# Designing an antibody Fv against a DUF4339 protein

The target was a DUF4339 domain-containing protein from an Erysipelotrichaceae bacterium, possibly a single domain of it. Its binding site spanned short helices and neighbouring loops, with hydrophobic side chains lying among charged, mostly acidic ones.

Target sequence: MDKVWYYMKSDRQKFGPFSDDELVGLIRNGILEGKDFIWMPDLEGWLRIEDTIYSVFIAEEERTEE

Starting Fv: VH: QVQLVESGGGVVQPGRSLRLSCASSGFTFSSYNMHWVRQPPGKGLEWVAFINSDGSRKYYSDSVKGRFTISRDNSKNTVYLQMNSLRAEDTALYYCARESDGEELSFALEYWGQGTLVTVSS VL: EIVLTQSPSSLSASVQDRVTITCRASQVVLEFVAWFQQKPGKAPKLLIYAADKLQSGVPSRFRGSGSGTDFTLTISSLQPEDFATYYCQQVLLKKRTFGGGTKVDIK

Binder residues carry H: for the heavy chain or L: for the light chain, and target residues have no prefix. Numbering is sequential along each chain. All structures and outcomes here came from computation, not from measurement in an assay. Each step was applied to the running best, initially the starting Fv, and only predicted improvements were carried forward.

## Light-chain leucines and the target's loops

Step 1 was L:Leu30Val, in CDR-L1, where the leucine lay against Lys3, Trp5, Met40 and Leu43. For this variant, binding was expected to be weaker than the running best's. The complex could not be modelled reliably, but valine was probably too short to reach across this largely hydrophobic patch.

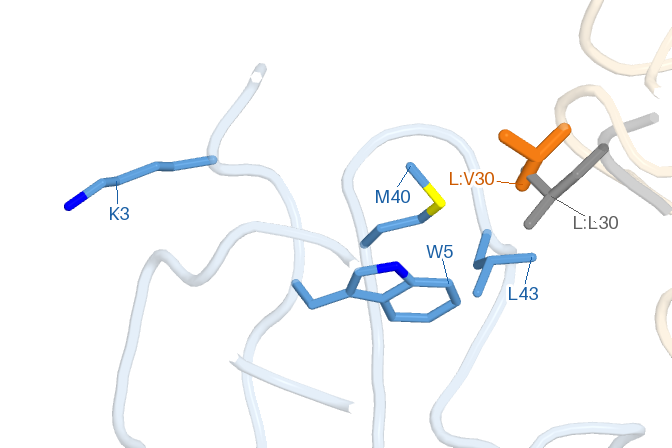
L:Leu30Val beside Lys3, Trp5, Met40 and Leu43, with the old side chain in gray, the new one in orange and target residues in blue. The close-ups each come from a single predicted structure, whose polar contacts are dashed; some don't hold up in repeat predictions, and the text doesn't count them.

Step 2, L:Leu93Glu, replaced a CDR-L3 leucine that touched Leu47. Much weaker binding was computed, and the Fv's placement became uncertain. A carboxylate presumably suited neither the nonpolar Leu47 nor the nearby acidic Asp51.

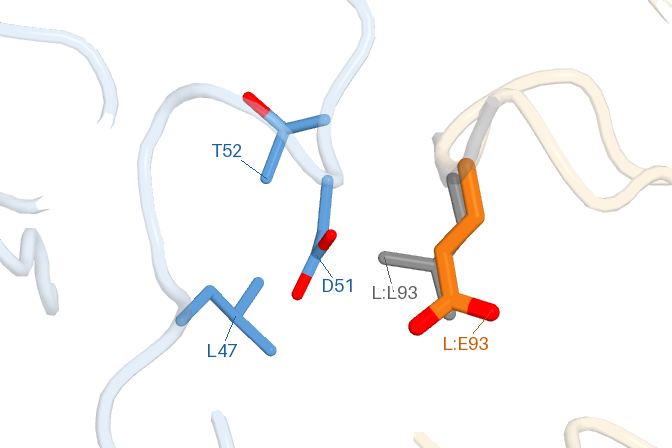
L:Leu93Glu, overlaid on the earlier design's pose, with Leu47, Asp51 and Thr52.

## Contacts around Lys3 and Glu50

Step 3 combined H:Leu105Pro in CDR-H3 with L:Glu31Val in CDR-L1. The leucine had rested on Phe57, and the glutamate had formed a salt bridge with Lys3. Predicted binding strength shrank sharply, and no dependable structure emerged. Proline may have distorted the loop, and valine could not pair with a charge, but their effects were not separated.

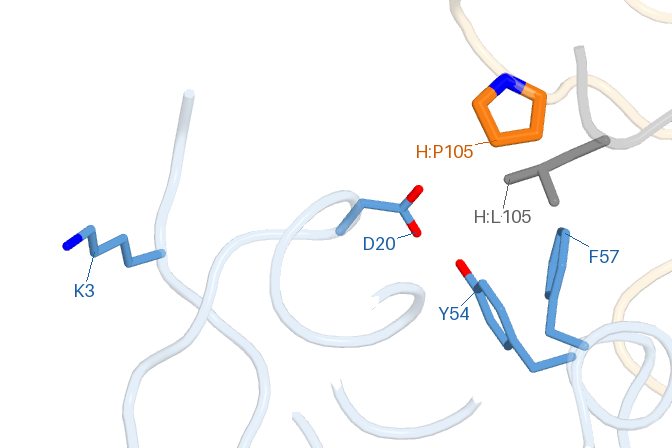
H:Leu105Pro, shown with Lys3, Asp20, Tyr54 and Phe57.

Step 4 paired H:Tyr59Lys with L:Phe32Met. The CDR-H2 tyrosine had leaned on Glu50 and hydrogen-bonded to its backbone, while the CDR-L1 phenylalanine met Lys3 and Tyr54. The prediction was that this variant might well bind less tightly than the running best. Its geometry was unresolved, though losing either aromatic ring could have removed a useful flat contact surface.

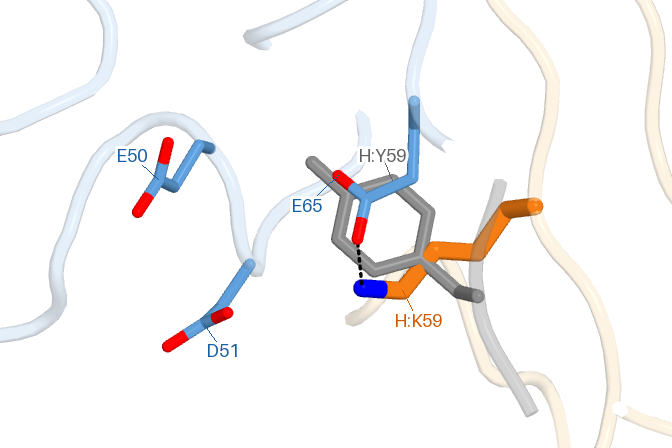
H:Tyr59Lys near Glu50, Asp51 and Glu65.

Step 5 made two conservative CDR-H2 substitutions, H:Asp54Glu and H:Tyr59Phe. The aspartate had sat near the like-charged Glu60, and the tyrosine against Glu50. Binding was expected to be on par with the running best's, so neither was kept.

H:Glu54 touched Glu60 without relieving the charge mismatch, and H:Phe59, lacking the hydroxyl, only grazed Glu50. Elsewhere, H:Leu105 gained contact with Tyr54 while L:Leu93 lost Leu47. The tyrosine's hydrogen bond was apparently either dispensable or compensated for.

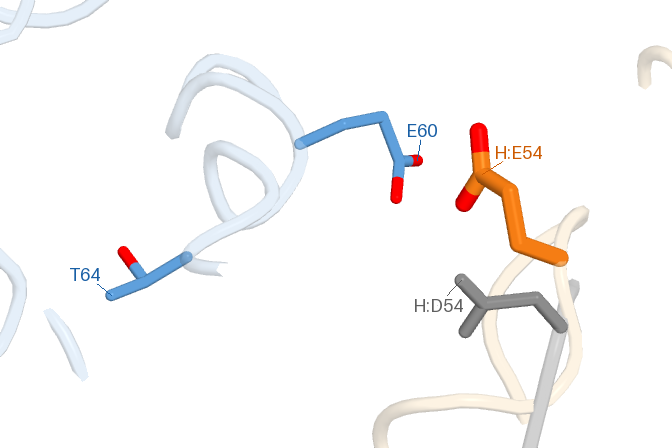
H:Asp54Glu with Glu60 and Thr64.

Step 6, L:Glu31Ile, changed only the salt-bridge partner of Lys3. The computed result was weaker binding, without a trustworthy bound arrangement. Isoleucine cannot complement a lysine's charge, so loss of the ion pair was the likely cause, consistent with the valine-containing variant of step 3.

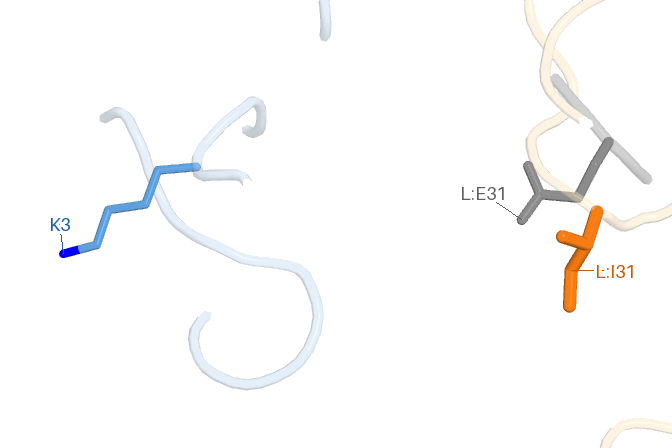
L:Glu31Ile next to Lys3.

## Contacts around Tyr54, Val56 and Phe57

Step 7 was H:Gly102Val, at a CDR-H3 position with no consistent target contact. Predicted binding strength grew, and this variant became the running best.

The valine settled against Phe57, and the Fv shifted on the target. H:Phe50 reached Val56, H:Glu103 formed a salt bridge with Arg28, and H:Tyr59 moved its hydrogen bond from the Glu50 backbone to Ser55. Meanwhile, H:Phe107 lost Val56 and L:Val28 lost Asp42. Covering more of the Phe57 ring plausibly helped, as might stiffening the loop, but the benefit may have been spread across the rearranged interface.

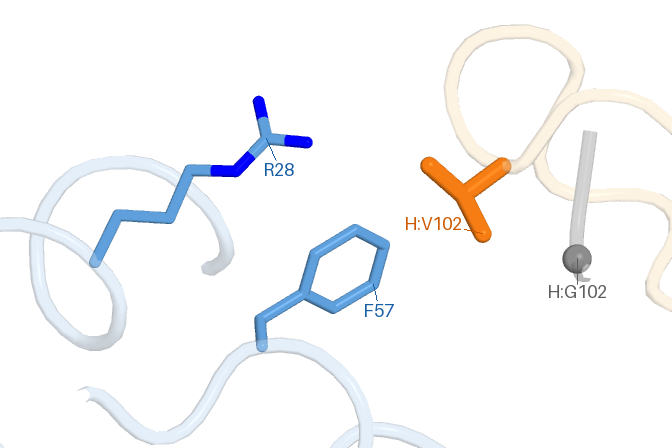
H:Gly102Val with Arg28 and Phe57.

Step 8 joined H:Phe50His in CDR-H2 to L:Phe32Gly. The first ring had contacted Val56, and the second Lys3 and Tyr54. As modelled, the variant seemed likely to bind less tightly than the running best. The histidine only brushed Val56, and the glycine made no lasting contact. Both positions lost nonpolar packing, so either could have been responsible.

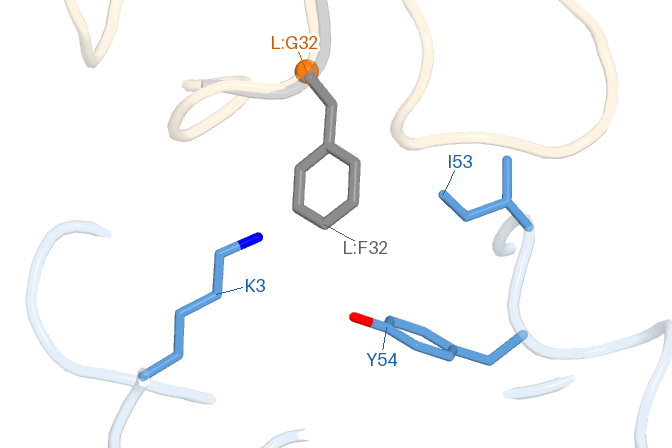
L:Phe32Gly with Lys3, Ile53 and Tyr54.

Step 9, H:Leu105Met, altered a leucine that now touched Asp20 as well as Phe57. Expected binding was about level with the running best's, and leucine stayed. Methionine kept Asp20 but exchanged Phe57 for Val24. H:Val102 gained Val56, H:Asp54 came close to the like-charged Glu60, and H:Tyr59 lost its bond to Ser55. These gains and losses may have roughly cancelled.

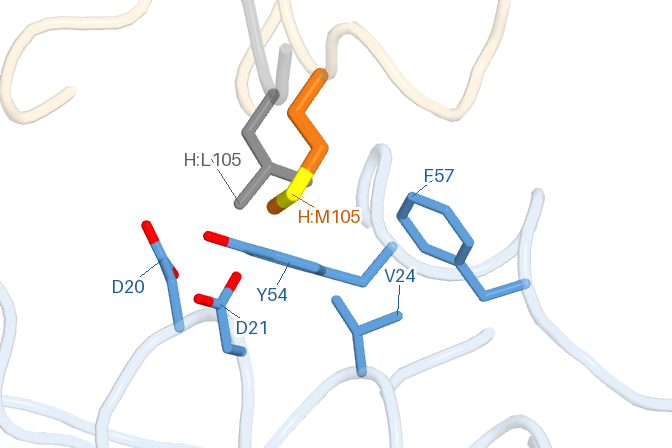
H:Leu105Met among Asp20, Asp21, Val24, Tyr54 and Phe57.

## The surface around Leu43

Step 10 introduced H:Leu105Tyr and L:Leu30Tyr. The heavy-chain leucine had contacted Asp20 and Phe57, while the light-chain one now lay against Trp5, Met40, Asp42 and Leu43. Far weaker binding was computed, with no well-defined complex. A bulky ring with a polar tip may have fitted poorly at either site or both.

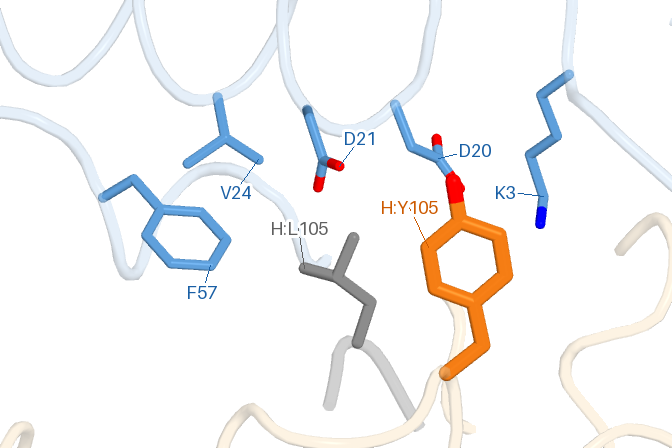
H:Leu105Tyr, superimposed on the earlier design's pose, with Lys3, Asp20, Asp21, Val24 and Phe57.

Step 11 was L:Leu92Met in CDR-L3. The leucine's side chain met Leu47, and its backbone hydrogen-bonded to that of Ile53. Modelled binding strength shrank. Methionine kept both interactions and also reached Leu43, so the contacts did not explain the loss. One possibility was the cost of ordering a more flexible side chain.

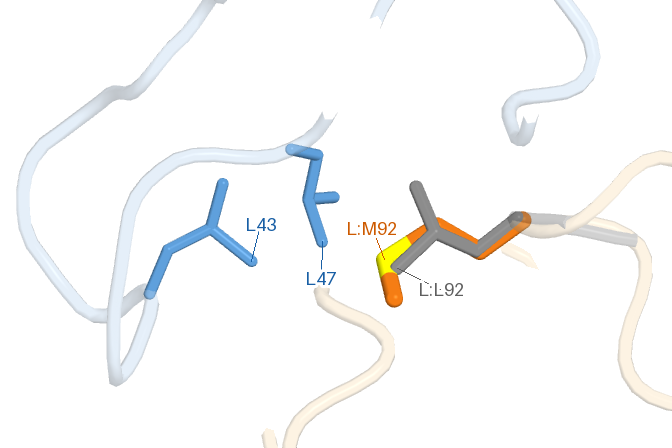
L:Leu92Met beside Leu43 and Leu47.

Step 12 combined H:Glu103Arg, at the CDR-H3 salt bridge to Arg28, with L:Leu30Trp, on the patch formed by Trp5, Met40, Asp42 and Leu43. The prediction suggested that the variant would bind far less tightly than the running best. It could not be placed with any certainty. Arginine would have faced another positive charge, and tryptophan may have overcrowded the patch, but neither was tested alone.

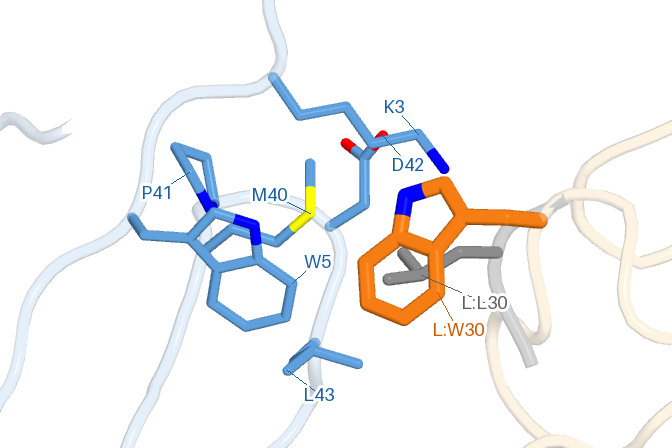
L:Leu30Trp with Lys3, Trp5, Met40, Pro41, Asp42 and Leu43.

## CDR-L3 and CDR-H2 along the target's C-terminal stretch

Step 13 paired H:Ser56Asn with L:Lys94Glu. The CDR-H2 serine had only skimmed Glu62 and Arg63. The CDR-L3 lysine had lain along Glu50 and Asp51, hydrogen-bonded to the backbone of each, and formed a salt bridge with Glu66. Binding was expected to be much weaker than the running best's. No reliable structure was available, but repulsion of the new glutamate by its acidic neighbours was a likely cause. A contribution from the asparagine could not be excluded.

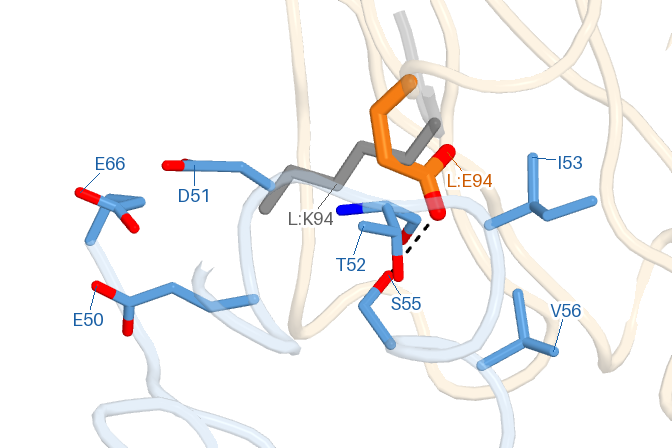
L:Lys94Glu with Glu50, Asp51, Thr52, Ile53, Ser55, Val56 and Glu66.

Step 14, L:Leu92Ser, returned to the leucine that touched Leu47 and bonded to the Ile53 backbone. Computed binding was far weaker, and the binding mode was unclear. Serine could in principle make the same backbone bond, so the missing hydrophobic side chain probably mattered. Together with step 11, this suggested a preference for leucine's size and branched shape.

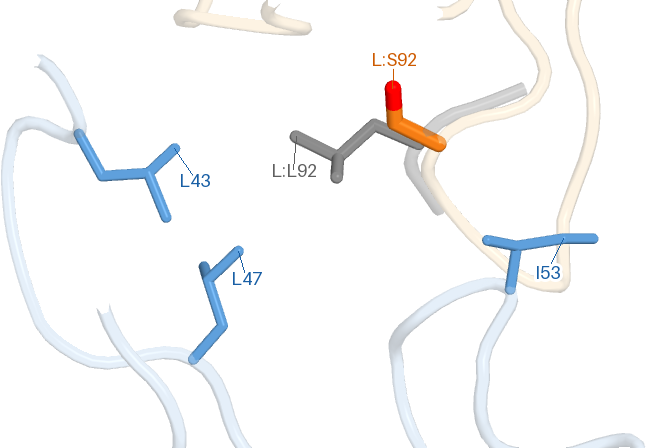
L:Leu92Ser, placed on the earlier design's pose, with Leu43, Leu47 and Ile53.

Step 15 combined H:Asn52Arg with L:Lys94Ile. The CDR-H2 asparagine had bonded to Glu60 in the starting Fv but by now had no stable partner, while the lysine engaged Glu50, Asp51 and Glu66. Predicted binding strength grew, and both substitutions entered the running best.

H:Arg52 lay against Val56 and hydrogen-bonded to the backbones of Ser55, Val56 and Ile58. L:Ile94 retained the backbone bond to Asp51 and contacted Asp51 and Ile53. In addition, H:Tyr59 regained the Glu50 backbone, H:Val102 met Val56, and L:Val28 returned to Asp42. Arginine's reach and hydrogen-bond donors plausibly suited the carbonyls at the end of the helix, while isoleucine offered Ile53 a nonpolar partner. Neither could be credited alone, but the lysine's salt bridge was evidently dispensable in this combination.

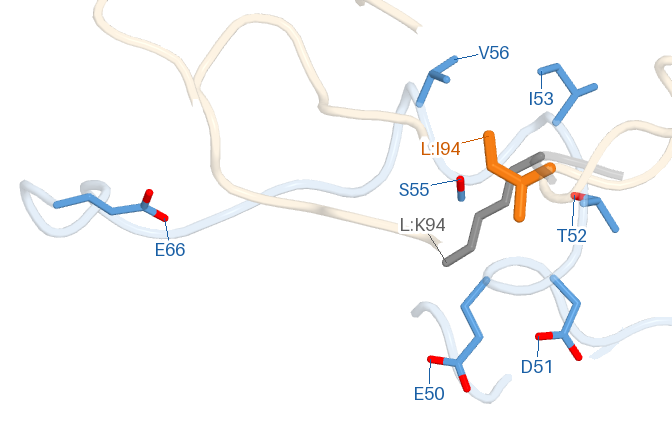
L:Lys94Ile with Glu50, Asp51, Thr52, Ile53, Ser55, Val56 and Glu66.

Step 16 was L:Leu93Phe, replacing a leucine that by then made only glancing contact with Asp51, Thr52 and Ile53. The prediction was that this variant might well bind more tightly than the running best, and it was kept. The phenylalanine reached Leu47. L:Val28 gained a backbone hydrogen bond with Glu44 and left Asp42, while H:Val102 lost Val56. The larger nonpolar side chain probably restored packing against Leu47, in keeping with glutamate's poor showing here in step 2.

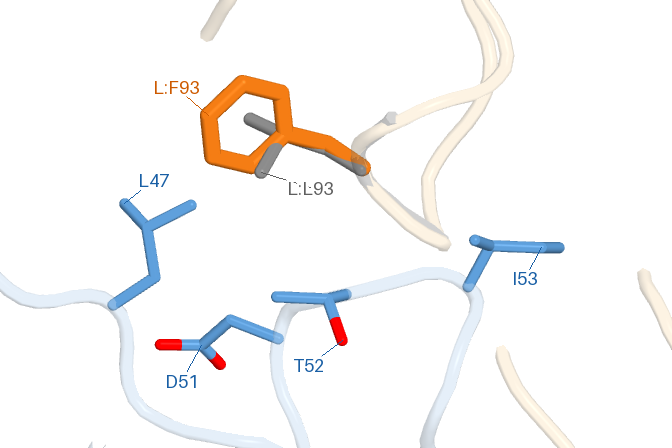
L:Leu93Phe with Leu47, Asp51, Thr52 and Ile53.

## The whole interface

The best design overall came from step 16 and carried H:Asn52Arg, H:Gly102Val, L:Leu93Phe and L:Lys94Ile. It was predicted to bind far more strongly than the starting Fv, and its interface was modelled with confidence.

Final Fv: VH: QVQLVESGGGVVQPGRSLRLSCASSGFTFSSYNMHWVRQPPGKGLEWVAFIRSDGSRKYYSDSVKGRFTISRDNSKNTVYLQMNSLRAEDTALYYCARESDVEELSFALEYWGQGTLVTVSS VL: EIVLTQSPSSLSASVQDRVTITCRASQVVLEFVAWFQQKPGKAPKLLIYAADKLQSGVPSRFRGSGSGTDFTLTISSLQPEDFATYYCQQVLFIKRTFGGGTKVDIK

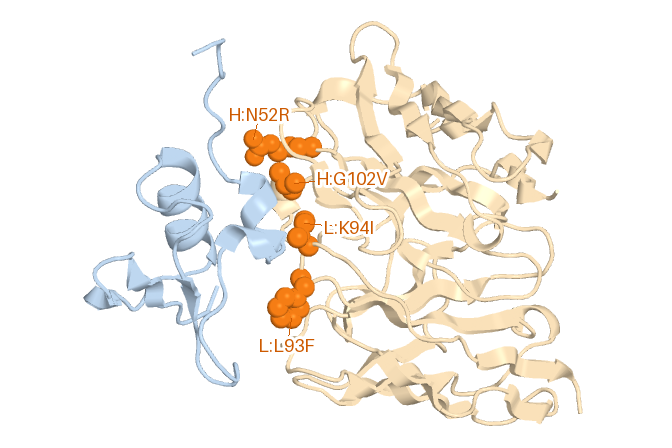
The final complex, with the target in pale blue, the binder in pale orange and side chains that differ from the start as orange spheres.

The predictions favored well-fitted hydrophobic side chains on two parts of the target. On its loops, they favored leucine at L:30 against Trp5, Met40 and Leu43, leucine at L:92, and phenylalanine at L:93 against Leu47. On the helix from Ile53 to Phe57, they favored valine over glycine at H:102. H:Phe50, H:Leu105, H:Phe107, L:Phe32 and L:Ile94 completed that nonpolar surface, with methionine tolerated at H:105 and H:107 left untested.

Around these surfaces, the favored design offered complementary charges: L:Glu31 for Lys3, H:Glu103 for Arg28, and H:Arg52 and H:Arg57 for Glu60. Hydrogen bonds from H:Arg52, H:Tyr59 and the main chain at L:92 and L:94 engaged the target's backbone.

Single substitutions argued against shortening L:30, making L:31 hydrophobic, putting serine or methionine at L:92, or placing an acid at L:93. With less certainty, because they came in pairs, the predictions also disfavored large aromatics at L:30, proline or tyrosine at H:105, histidine at H:50, lysine at H:59, loss of the L:32 ring, and charge reversal at H:103 or L:94.